# Editing a nanobody against the sulfur carrier protein ThiS

A loop glutamate, flanked by a strand and a helix, marks the nanobody's site on the sulfur carrier protein ThiS from Verrucomicrobiota. All structures and binding changes described here are computer predictions, with no laboratory measurement behind them.

Target sequence: MKIVANSKELNVEEQTTISELISSLGKNPMRCVVELNGEAMPYSKFANINLKEGDILEIMQIVAGG

Starting nanobody: DVQLVESGGGSVQAGGSLRLSCAASGRDFSDLRMAWFRQAPGKEREFVVAIRVLSKRASYADSVKGRFTISVDNAKDTVYLQMNSLKPEDTAVYYCAASFTVTVEEEDYEYWGLGTQVTVSS

Structure prediction before any mutation:
């Protein structure tokens, strides 16, 4: 199915979760802020929301200072 | 890195069965999406089946649904493809492939085996 993540079109496996997408991009889900179709998504939903055809995501990883 | 070694190919009569194995080595087997692709002479390589190892969520090409079954042996870091009711049209080189990503395009698979020949005679 086709989705858009950070302005890039991706063809992802069916039933991909937000958590799986974030990890696939090399990011830590626990440190990410996500908007799905313009709606902010809480971390508690990342593992339970399956993406759908045409979903648009903005994913930002917050880097802790070291 | 991940290395993939296929085995189990061979020749069989139509209606017969074969089981292919793909042994993965390296790292993070549970995080992989494992897939089988096949290429018949004179044709483009085509998707057969994939499985997300951890969840065991599988996706099959329509041409093999109900005849092929993919499975995982986590103790051996190995994926099996059980091929039943084989047809001459299933004749191809079968390639095991793997990716850590969720993307499904053939070019998104980072790791590939060398392939194993399957020949189905009528």
């Amino acid at each position: 199915m086709k989705i858009v993540a950070n302005s890039k079109e991706l063809n992802v496996e069916e039933q991909t979760t937000i958590s799986e997408l974030i990890s696939s991009l090399g990011k830590n889900p626990m440190r990410c802020v996500v908007e799905l179709n313009g709606e902010a998504m809480p971390y508690s939903k990342f593992a339970n929301i399956n993406l759908k055809e045409g979903d648009i995501l903005e994913i930002m990883q917050i880097v802790a200072g070291g | 890195d991940v290395q993939l070694v296929e085995s189990g190919g061979g020749s069989v009569q139509a209606g017969g069965s074969l089981r292919l194995s793909c042994a993965a080595s390296g790292r993070d087997f549970s995080d992989l999406r494992m897939a089988w692709f096949r290429q018949a002479p004179g044709k483009e390589r085509e998707f057969v089946v994939a499985i997300r190892v951890l969840s065991k969520r599988a996706s099959y090409a329509d041409s093999v649904k109900g005849r092929f079954t993919i499975s995982v042996d986590n103790a051996k870091d190995t994926v099996y493809l059980q091929m039943n009711s084989l047809k001459p049209e299933d004749t191809a080189v079968y390639y095991c492939a793997a990716s850590f990503t969720v993307t499904v395009e053939e070019e998104d698979y980072e790791y590939w085996g060398l392939g194993t020949q399957v020949t189905v005679s009528s």

Numbering runs sequentially along each chain, not by an antibody scheme. Below, residues numbered up to 25 belong to the target, and higher ones to the binder.

The glutamate is Glu13, in a loop running to Thr16. The strand spans Glu9 to Val12, and the helix presents Glu20, Leu21, Ser24 and Leu25. Initially, three binder arginines from CDR1 and CDR2 converge on Glu13, while CDR3 lies along the strand and against the helix.

Each mutant is built on the template, the best design so far. Its edits are dropped unless it becomes the new template.

## Arginine 33 to glutamine, arginine 57 to lysine

Arg33 (CDR1) packs against target Glu13 and forms a salt bridge with it. Arg57 (CDR2) bridges to Glu13 and Glu20, hydrogen-bonds to the Glu14 backbone and touches Gln15. Is predicted binding tightened or loosened?

Result: Greatly loosened, by the look of it. No reliable complex emerges. Lysine keeps its positive charge but glutamine has none, so the edit at 33 may cost more.

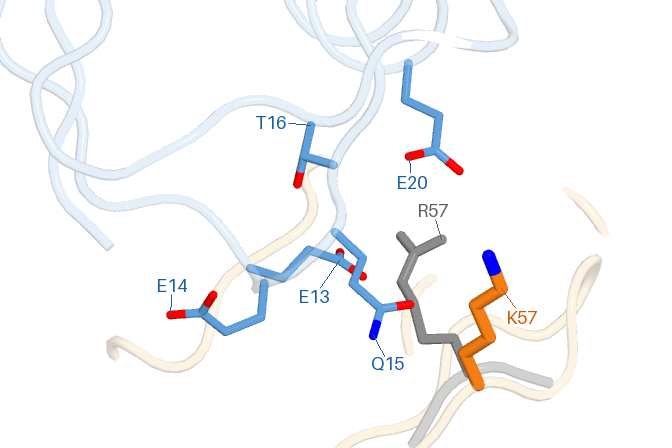
Arginine 57 to lysine, overlaid on the template's pose near Glu13 and Glu20, with the old side chain gray, the new one orange and target residues blue. Dashes in these pictures mark polar contacts in a single prediction; the discussion ignores those that don't recur across predictions.

## Threonine 103 to isoleucine, valine 104 to leucine

In CDR3, Thr103 rests on target Leu10. Val104 makes a backbone hydrogen bond with Asn11 and lies against Asn11, Val12 and Glu13. Is this mutant worth synthesizing for tighter binding?

Result: Yes, it is predicted to bind far better, and becomes the template. Ile103 now meets Ser24 and Leu25, while Leu104 keeps valine's contacts. Thr101 gains contact with Ser24, and Val102 with Glu13. Arg52 switches from Glu13 to Glu20, and Arg57 loses its bonds to Glu13 and Glu14. Extra hydrocarbon against the helix plausibly helps, though neither edit is tested alone.

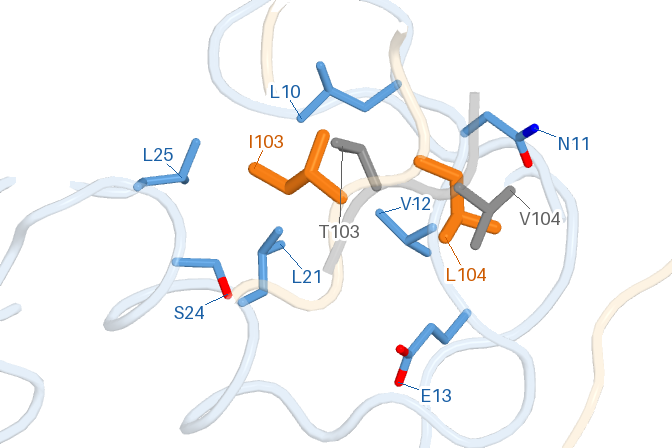
Threonine 103 to isoleucine and valine 104 to leucine, beside Leu10 to Glu13, Ser24 and Leu25.

## Aspartate 31 to isoleucine, phenylalanine 100 to tyrosine

Neither Asp31 (CDR1) nor Phe100 (CDR3) touches the target steadily. Could these edits weaken the interaction?

Result: Yes, they are predicted to weaken it severely, leaving no dependable pose. The contacts do not explain this; the binder's loop shapes may be disturbed.

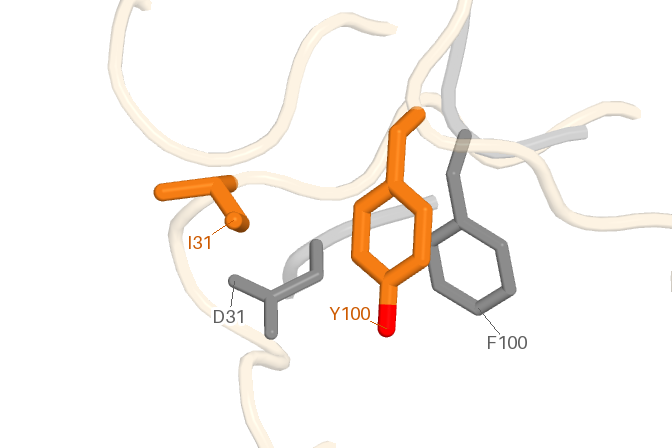
Aspartate 31 to isoleucine and phenylalanine 100 to tyrosine, with no target residue near enough to draw.

## Methionine 34 to isoleucine, arginine 57 to threonine, threonine 101 to serine

Met34 (CDR1) has no steady target contact, Arg57 now only grazes Glu14 and Gln15, and Thr101 (CDR3) leans on Ser24. Is modelled binding tightened or loosened?

Result: Seemingly neither, so the template stays. Ser101 hydrogen-bonds to Ser24, Thr57 grazes the loop, and Ile34 makes no lasting contact. The arginine at 57 appears dispensable here.

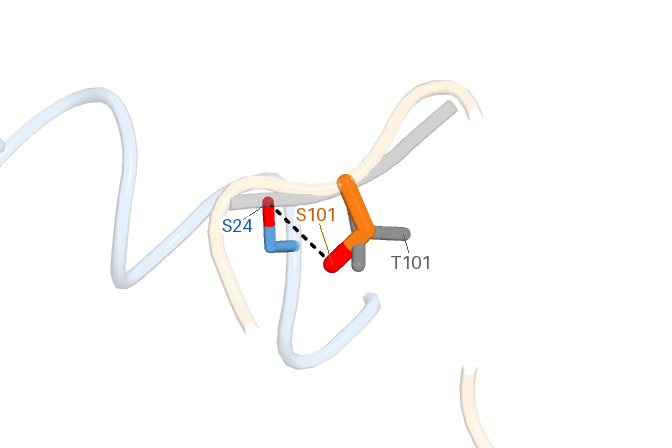
Threonine 101 to serine, beside Ser24.

## Arginine 33 to lysine, arginine 52 to serine, glutamate 105 to leucine

Arg33 pairs with target Glu13, and Arg52 (CDR2) with Glu20. Glu105 (CDR3) touches Leu10 and hydrogen-bonds to the Asn11 backbone. Is this mutant worth making?

Result: No, it is expected to bind much worse, and its placement is uncertain. Serine cannot form a salt bridge, nor leucine a side-chain hydrogen bond, so the losses may add up.

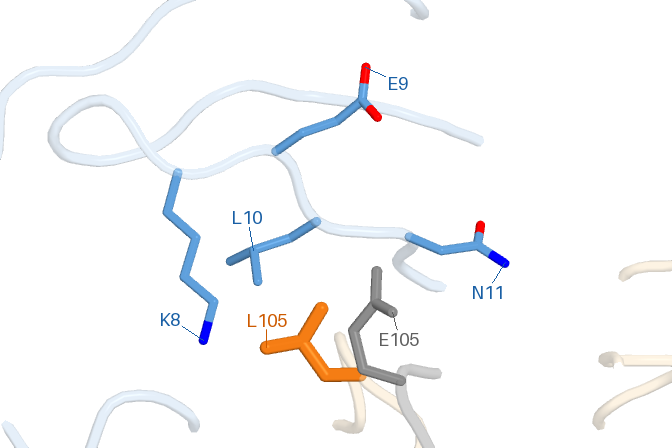
Glutamate 105 to leucine, overlaid on the template's pose near Leu10 and Asn11.

## Methionine 34 to isoleucine, arginine 57 to valine, aspartate 108 to glutamate

Met34 and Asp108 (CDR3) lack steady target contacts, and Arg57 brushes Glu14 and Gln15. Could these edits weaken the interaction?

Result: Unlikely; they are predicted to strengthen it greatly, and this mutant becomes the template. Val57 settles against Glu14 and Gln15, while Ile34 and Glu108 make no steady contact. A compact side chain may fit this loop well, but the other edits could contribute indirectly.

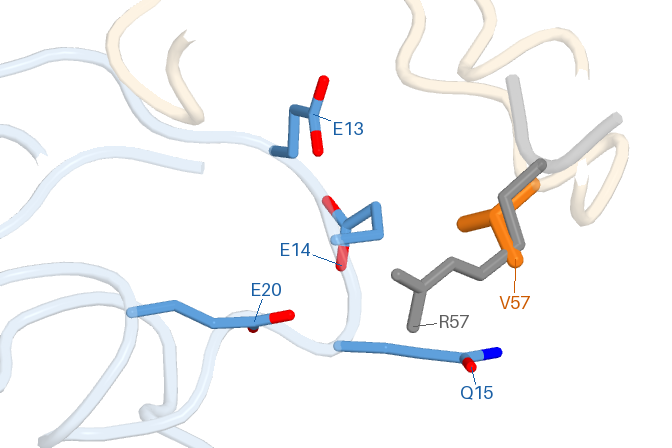
Arginine 57 to valine, near Glu13, Glu14, Gln15 and Glu20.

## Arginine 33 to histidine, serine 59 to glycine, valine 102 to isoleucine, leucine 104 to glutamine

Arg33 holds target Glu13, Ser59 (CDR2) hydrogen-bonds to the Glu14 backbone, and Leu104 lines the strand. Val102 (CDR3) packs against Glu13, Thr16 and Glu20, its backbone bonding to Glu13 and Ser24. Is predicted binding tightened or loosened?

Result: Sharply loosened, it appears, with no convincing pose. Mostly uncharged histidine is probably a poor partner for Glu13, and glycine lacks serine's hydroxyl.

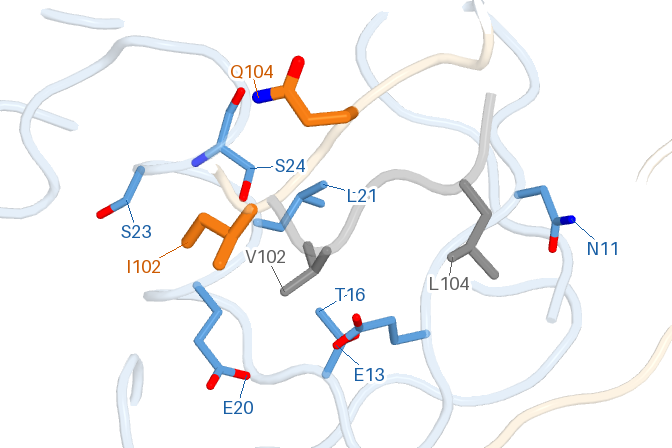
Valine 102 to isoleucine and leucine 104 to glutamine, overlaid on the template's pose near Asn11, Glu13 and Glu20.

## Leucine 32 to tyrosine, alanine 58 to proline, threonine 101 to serine, tyrosine 109 to phenylalanine

Leu32 (CDR1) and Tyr109 (CDR3) have no steady target contact. Ala58 (CDR2) skims Glu14, and Thr101 rests on Ser24. Is this mutant worth synthesizing?

Result: Yes, it is predicted to bind better, and becomes the template. Ser101 hydrogen-bonds to Ser24, and Ile103 adds contacts with Leu10 and Leu21; the other edited positions engage the target no more than before. The serine bond appeared earlier without a gain, so fuller packing around Ile103 may matter more.

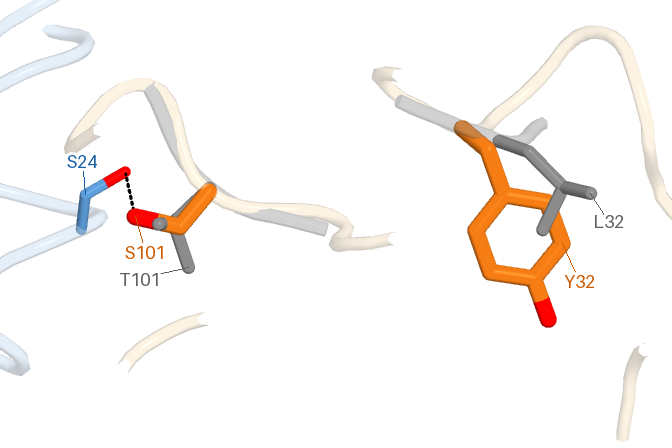
Threonine 101 to serine and leucine 32 to tyrosine, with Ser24.

## Arginine 52 to glycine, serine 101 to asparagine

Arg52 now bridges to both target Glu13 and Glu20, and Ser101 bonds to Ser24. Could these edits weaken the interaction?

Result: Yes, drastically in the prediction, which finds no trustworthy pose. Glycine cannot make either salt bridge, a likely cause, though asparagine may also fit poorly.

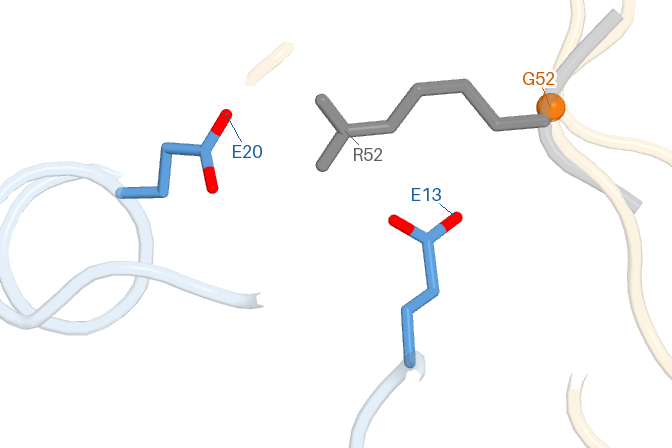
Arginine 52 to glycine, overlaid on the template's pose near Glu13 and Glu20.

## Proline 58 to isoleucine, serine 101 to glycine, valine 102 to leucine, leucine 104 to histidine

Pro58 skims target Glu14, Ser101 bonds to Ser24, Val102 sits between loop and helix, and Leu104 covers Asn11 to Glu13. Is computed binding tightened or loosened?

Result: Much loosened, by all appearances, and the pose is unresolved. Reshaping three CDR3 side chains may disrupt the backbone bonds that align this loop.

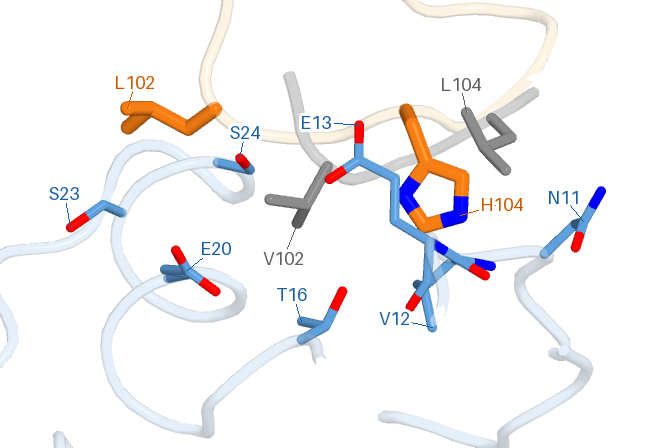
Valine 102 to leucine and leucine 104 to histidine, overlaid on the template's pose near Asn11, Glu13 and Glu20.

## Valine 57 to alanine, valine 102 to tyrosine, isoleucine 103 to valine

Val57 touches target Glu14 and Gln15, and Val102 touches Glu13, Thr16 and Glu20. Ile103 nestles among Leu10, Leu21, Ser24 and Leu25. Is this mutant worth making?

Result: No, predicted binding is far worse. Tyr102 keeps the backbone bonds and hydrogen-bonds to Glu20, but stops packing against Glu13. Ala57 loses steady contact, and Val103 only skims its neighbors. The Arg52–Glu20 and Ser101–Ser24 bonds also vanish. One new hydrogen bond apparently cannot repay these losses.

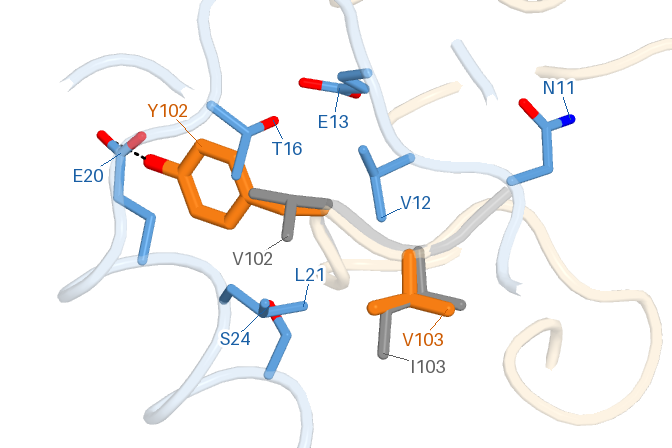
Valine 102 to tyrosine and isoleucine 103 to valine, near Glu13, Glu20, Leu21 and Ser24.

## Valine 57 to threonine, serine 59 to glycine, valine 102 to leucine, glutamate 108 to glycine

Val57 and Ser59 contact the target loop at Glu14, Val102 lies between loop and helix, and Glu108 grazes Ser24. Could these edits weaken the interaction?

Result: Yes, a large loss is predicted, without a settled pose. Possible causes include the missing Ser59 hydroxyl and crowding by the longer Leu102.

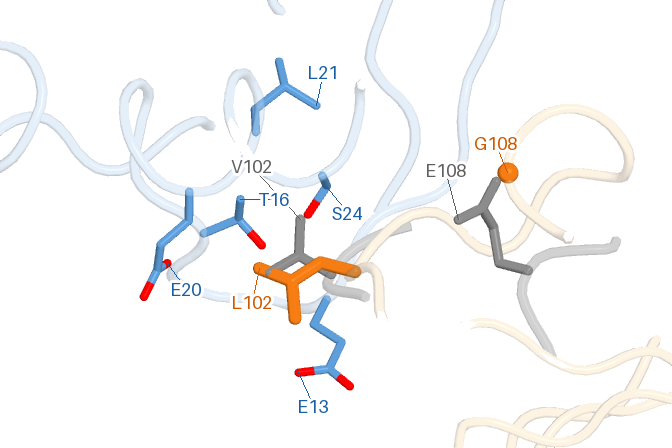
Valine 102 to leucine and glutamate 108 to glycine, near Glu13, Glu20 and Ser24.

## Tyrosine 32 to leucine, valine 57 to threonine

Tyr32 has no steady target contact, while Val57 lies against Glu14 and Gln15. Is predicted binding tightened or loosened?

Result: Seemingly neither, and the template is retained. Leu32 makes no steady contact either. Thr57 keeps valine's contacts with a similar branched shape, suggesting that shape matters more than polarity here.

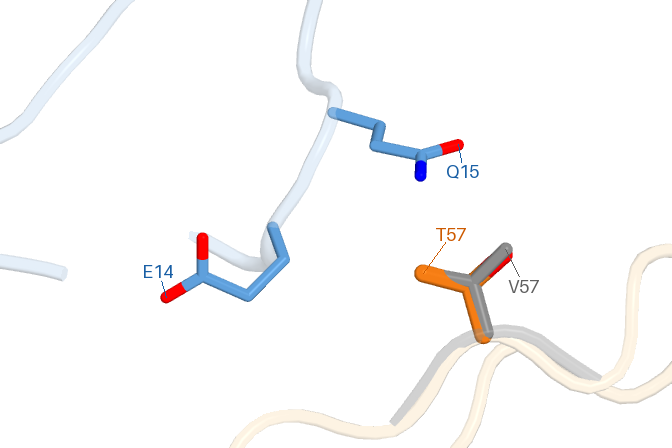
Valine 57 to threonine, beside Glu14 and Gln15.

## Arginine 33 to proline, serine 59 to valine, serine 101 to alanine, isoleucine 103 to asparagine

Arg33 pairs with target Glu13, the serines bond to Glu14 and Ser24, and Ile103 meets three target leucines. Is this mutant worth synthesizing?

Result: No, it is expected to bind far worse, with no credible pose. Three bonding groups disappear, and polar asparagine probably suits the leucine patch poorly.

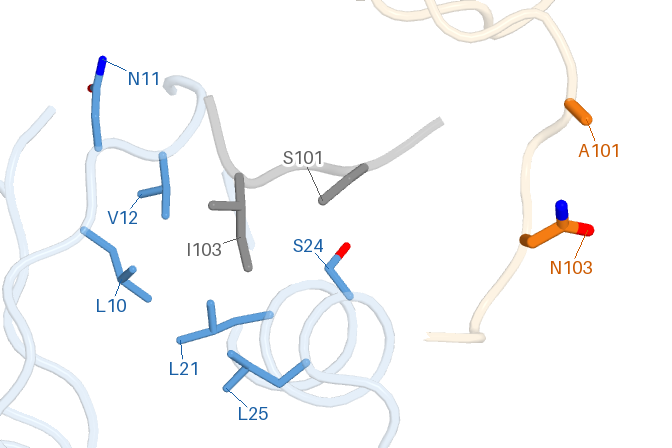
Isoleucine 103 to asparagine and serine 101 to alanine, overlaid on the template's pose near Leu10, Leu21, Ser24 and Leu25.

## Arginine 33 to tryptophan, proline 58 to asparagine

Arg33 both packs and pairs with target Glu13, whereas Pro58 hardly reaches Glu14. Could these edits weaken the interaction?

Result: Yes, they are predicted to weaken it greatly, and no firm placement emerges. Tryptophan offers bulk without charge, so the lost salt bridge is the likelier culprit.

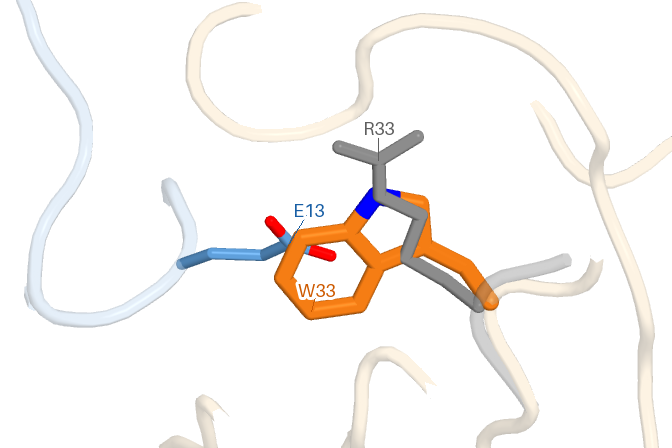
Arginine 33 to tryptophan, overlaid on the template's pose beside Glu13.

## Arginine 33 to proline, arginine 52 to lysine, serine 59 to alanine, valine 102 to phenylalanine

Both arginines bridge to target Glu13, and Arg52 also to Glu20. Ser59 bonds to Glu14, while Val102 sits against Glu13, Thr16 and Glu20. Is modelled binding tightened or loosened?

Result: Heavily loosened, it seems, with the pose in doubt. Lysine preserves one charge, but two other bonding groups go, and phenylalanine may overfill valine's space.

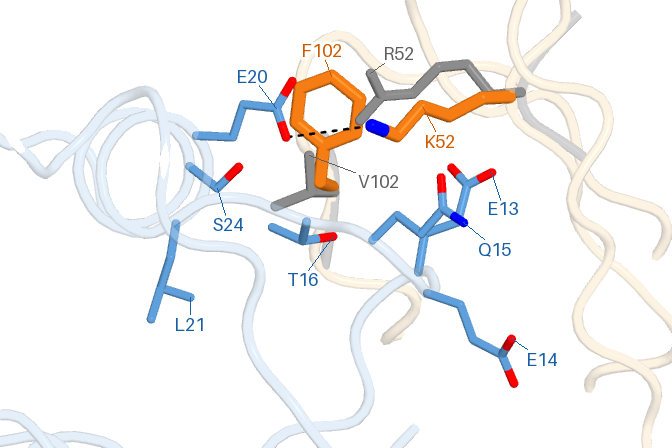
Valine 102 to phenylalanine and arginine 52 to lysine, near Glu13, Thr16 and Glu20.

## Arginine 52 to tyrosine, proline 58 to asparagine, valine 102 to alanine, leucine 104 to proline

Arg52 spans target Glu13 and Glu20, and Pro58 skims Glu14. Val102 and Leu104 make backbone bonds to Glu13 and Asn11, respectively. Is this mutant worth making?

Result: No, predicted binding is much poorer, and no pose is reliable. Tyrosine drops the charge, alanine offers less packing, and proline lacks a backbone NH; any of these could contribute.

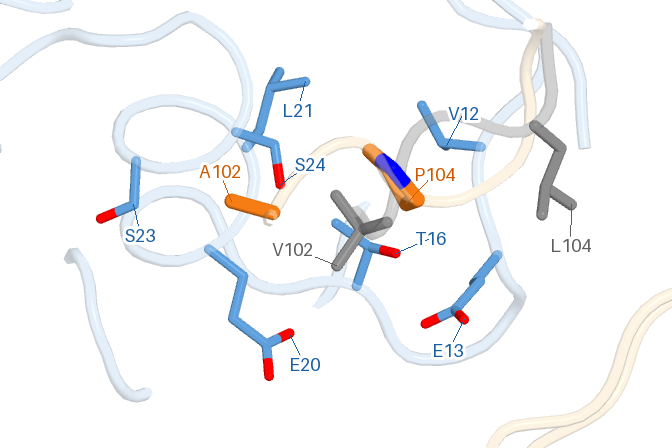
Valine 102 to alanine and leucine 104 to proline, overlaid on the template's pose near Val12, Glu13 and Glu20.

## Arginine 33 to asparagine, leucine 104 to alanine

Both Arg33 and Leu104 contact target Glu13, and Leu104 also covers Asn11 and Val12. Could these edits weaken the interaction?

Result: Yes, a steep loss is predicted, with no secure pose. Two shorter, neutral side chains probably leave Glu13 less well paired and covered.

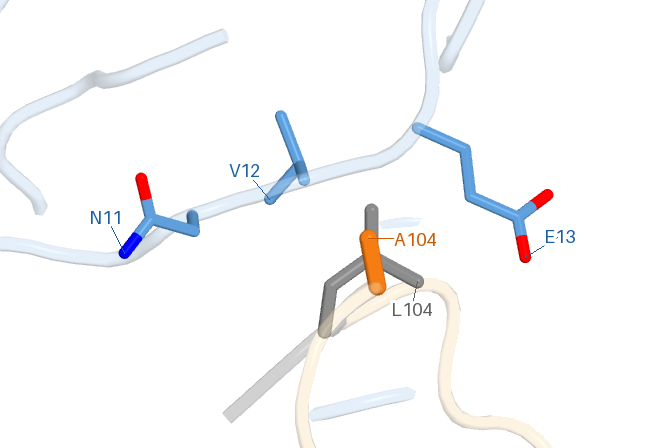
Leucine 104 to alanine, beside Asn11, Val12 and Glu13.

## Serine 59 to leucine, valine 102 to leucine, isoleucine 103 to arginine

Ser59 bonds to target Glu14, Val102 lies between loop and helix, and Ile103 occupies the leucine patch. Is predicted binding tightened or loosened?

Result: Greatly loosened, by the look of it, and the complex is poorly defined. Placing a charge among leucines is probably costly, even within an acidic site, though the other edits may share the blame.

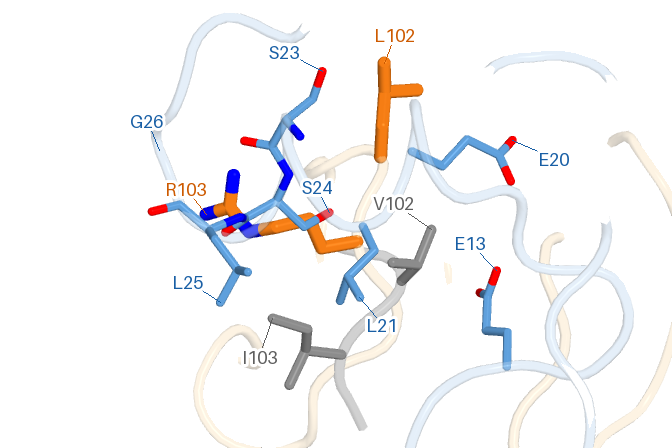
Valine 102 to leucine and isoleucine 103 to arginine, overlaid on the template's pose near Glu20, Leu21, Ser24 and Leu25.

## The final design

The best design carries Tyr32, Ile34, Val57, Pro58, Ser101, Ile103, Leu104, Glu108 and Phe109. It is predicted to bind far better than the starting nanobody, with a confidently modelled interface.

Final sequence: DVQLVESGGGSVQAGGSLRLSCAASGRDFSDYRIAWFRQAPGKEREFVVAIRVLSKVPSYADSVKGRFTISVDNAKDTVYLQMNSLKPEDTAVYYCAASFSVILEEEEFEYWGLGTQVTVSS

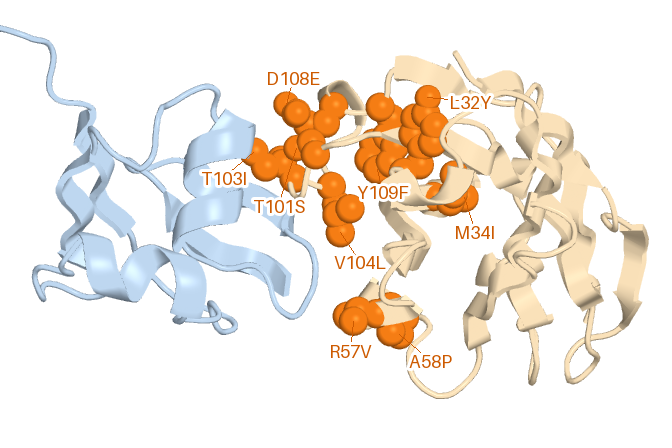
The final complex, with the target pale blue, the binder pale orange and side chains that differ from the start as orange spheres.

## What this target wants from a binder

The predictions favor arginines at binder positions 33 and 52, pairing with target Glu13 and, from 52, also Glu20. They favor a CDR3 anchored by backbone bonds, with compact Val102 between loop and helix, hydrophobic Ile103 among Leu10, Leu21 and Leu25, and Leu104 along the strand.

Around this core, they favor a small branched residue at 57, either valine or threonine. Ser59, Ser101 and Glu105 supply hydrogen bonds to target Glu14, Ser24 and Asn11, respectively.

They disfavor replacing either arginine, resizing Val102, losing the Ser59 hydroxyl, or making 103 or 104 polar or very small. Even positions without steady contacts, such as 31 and 100, deserve caution. Because every mutant combines edits, each of these preferences remains an inference.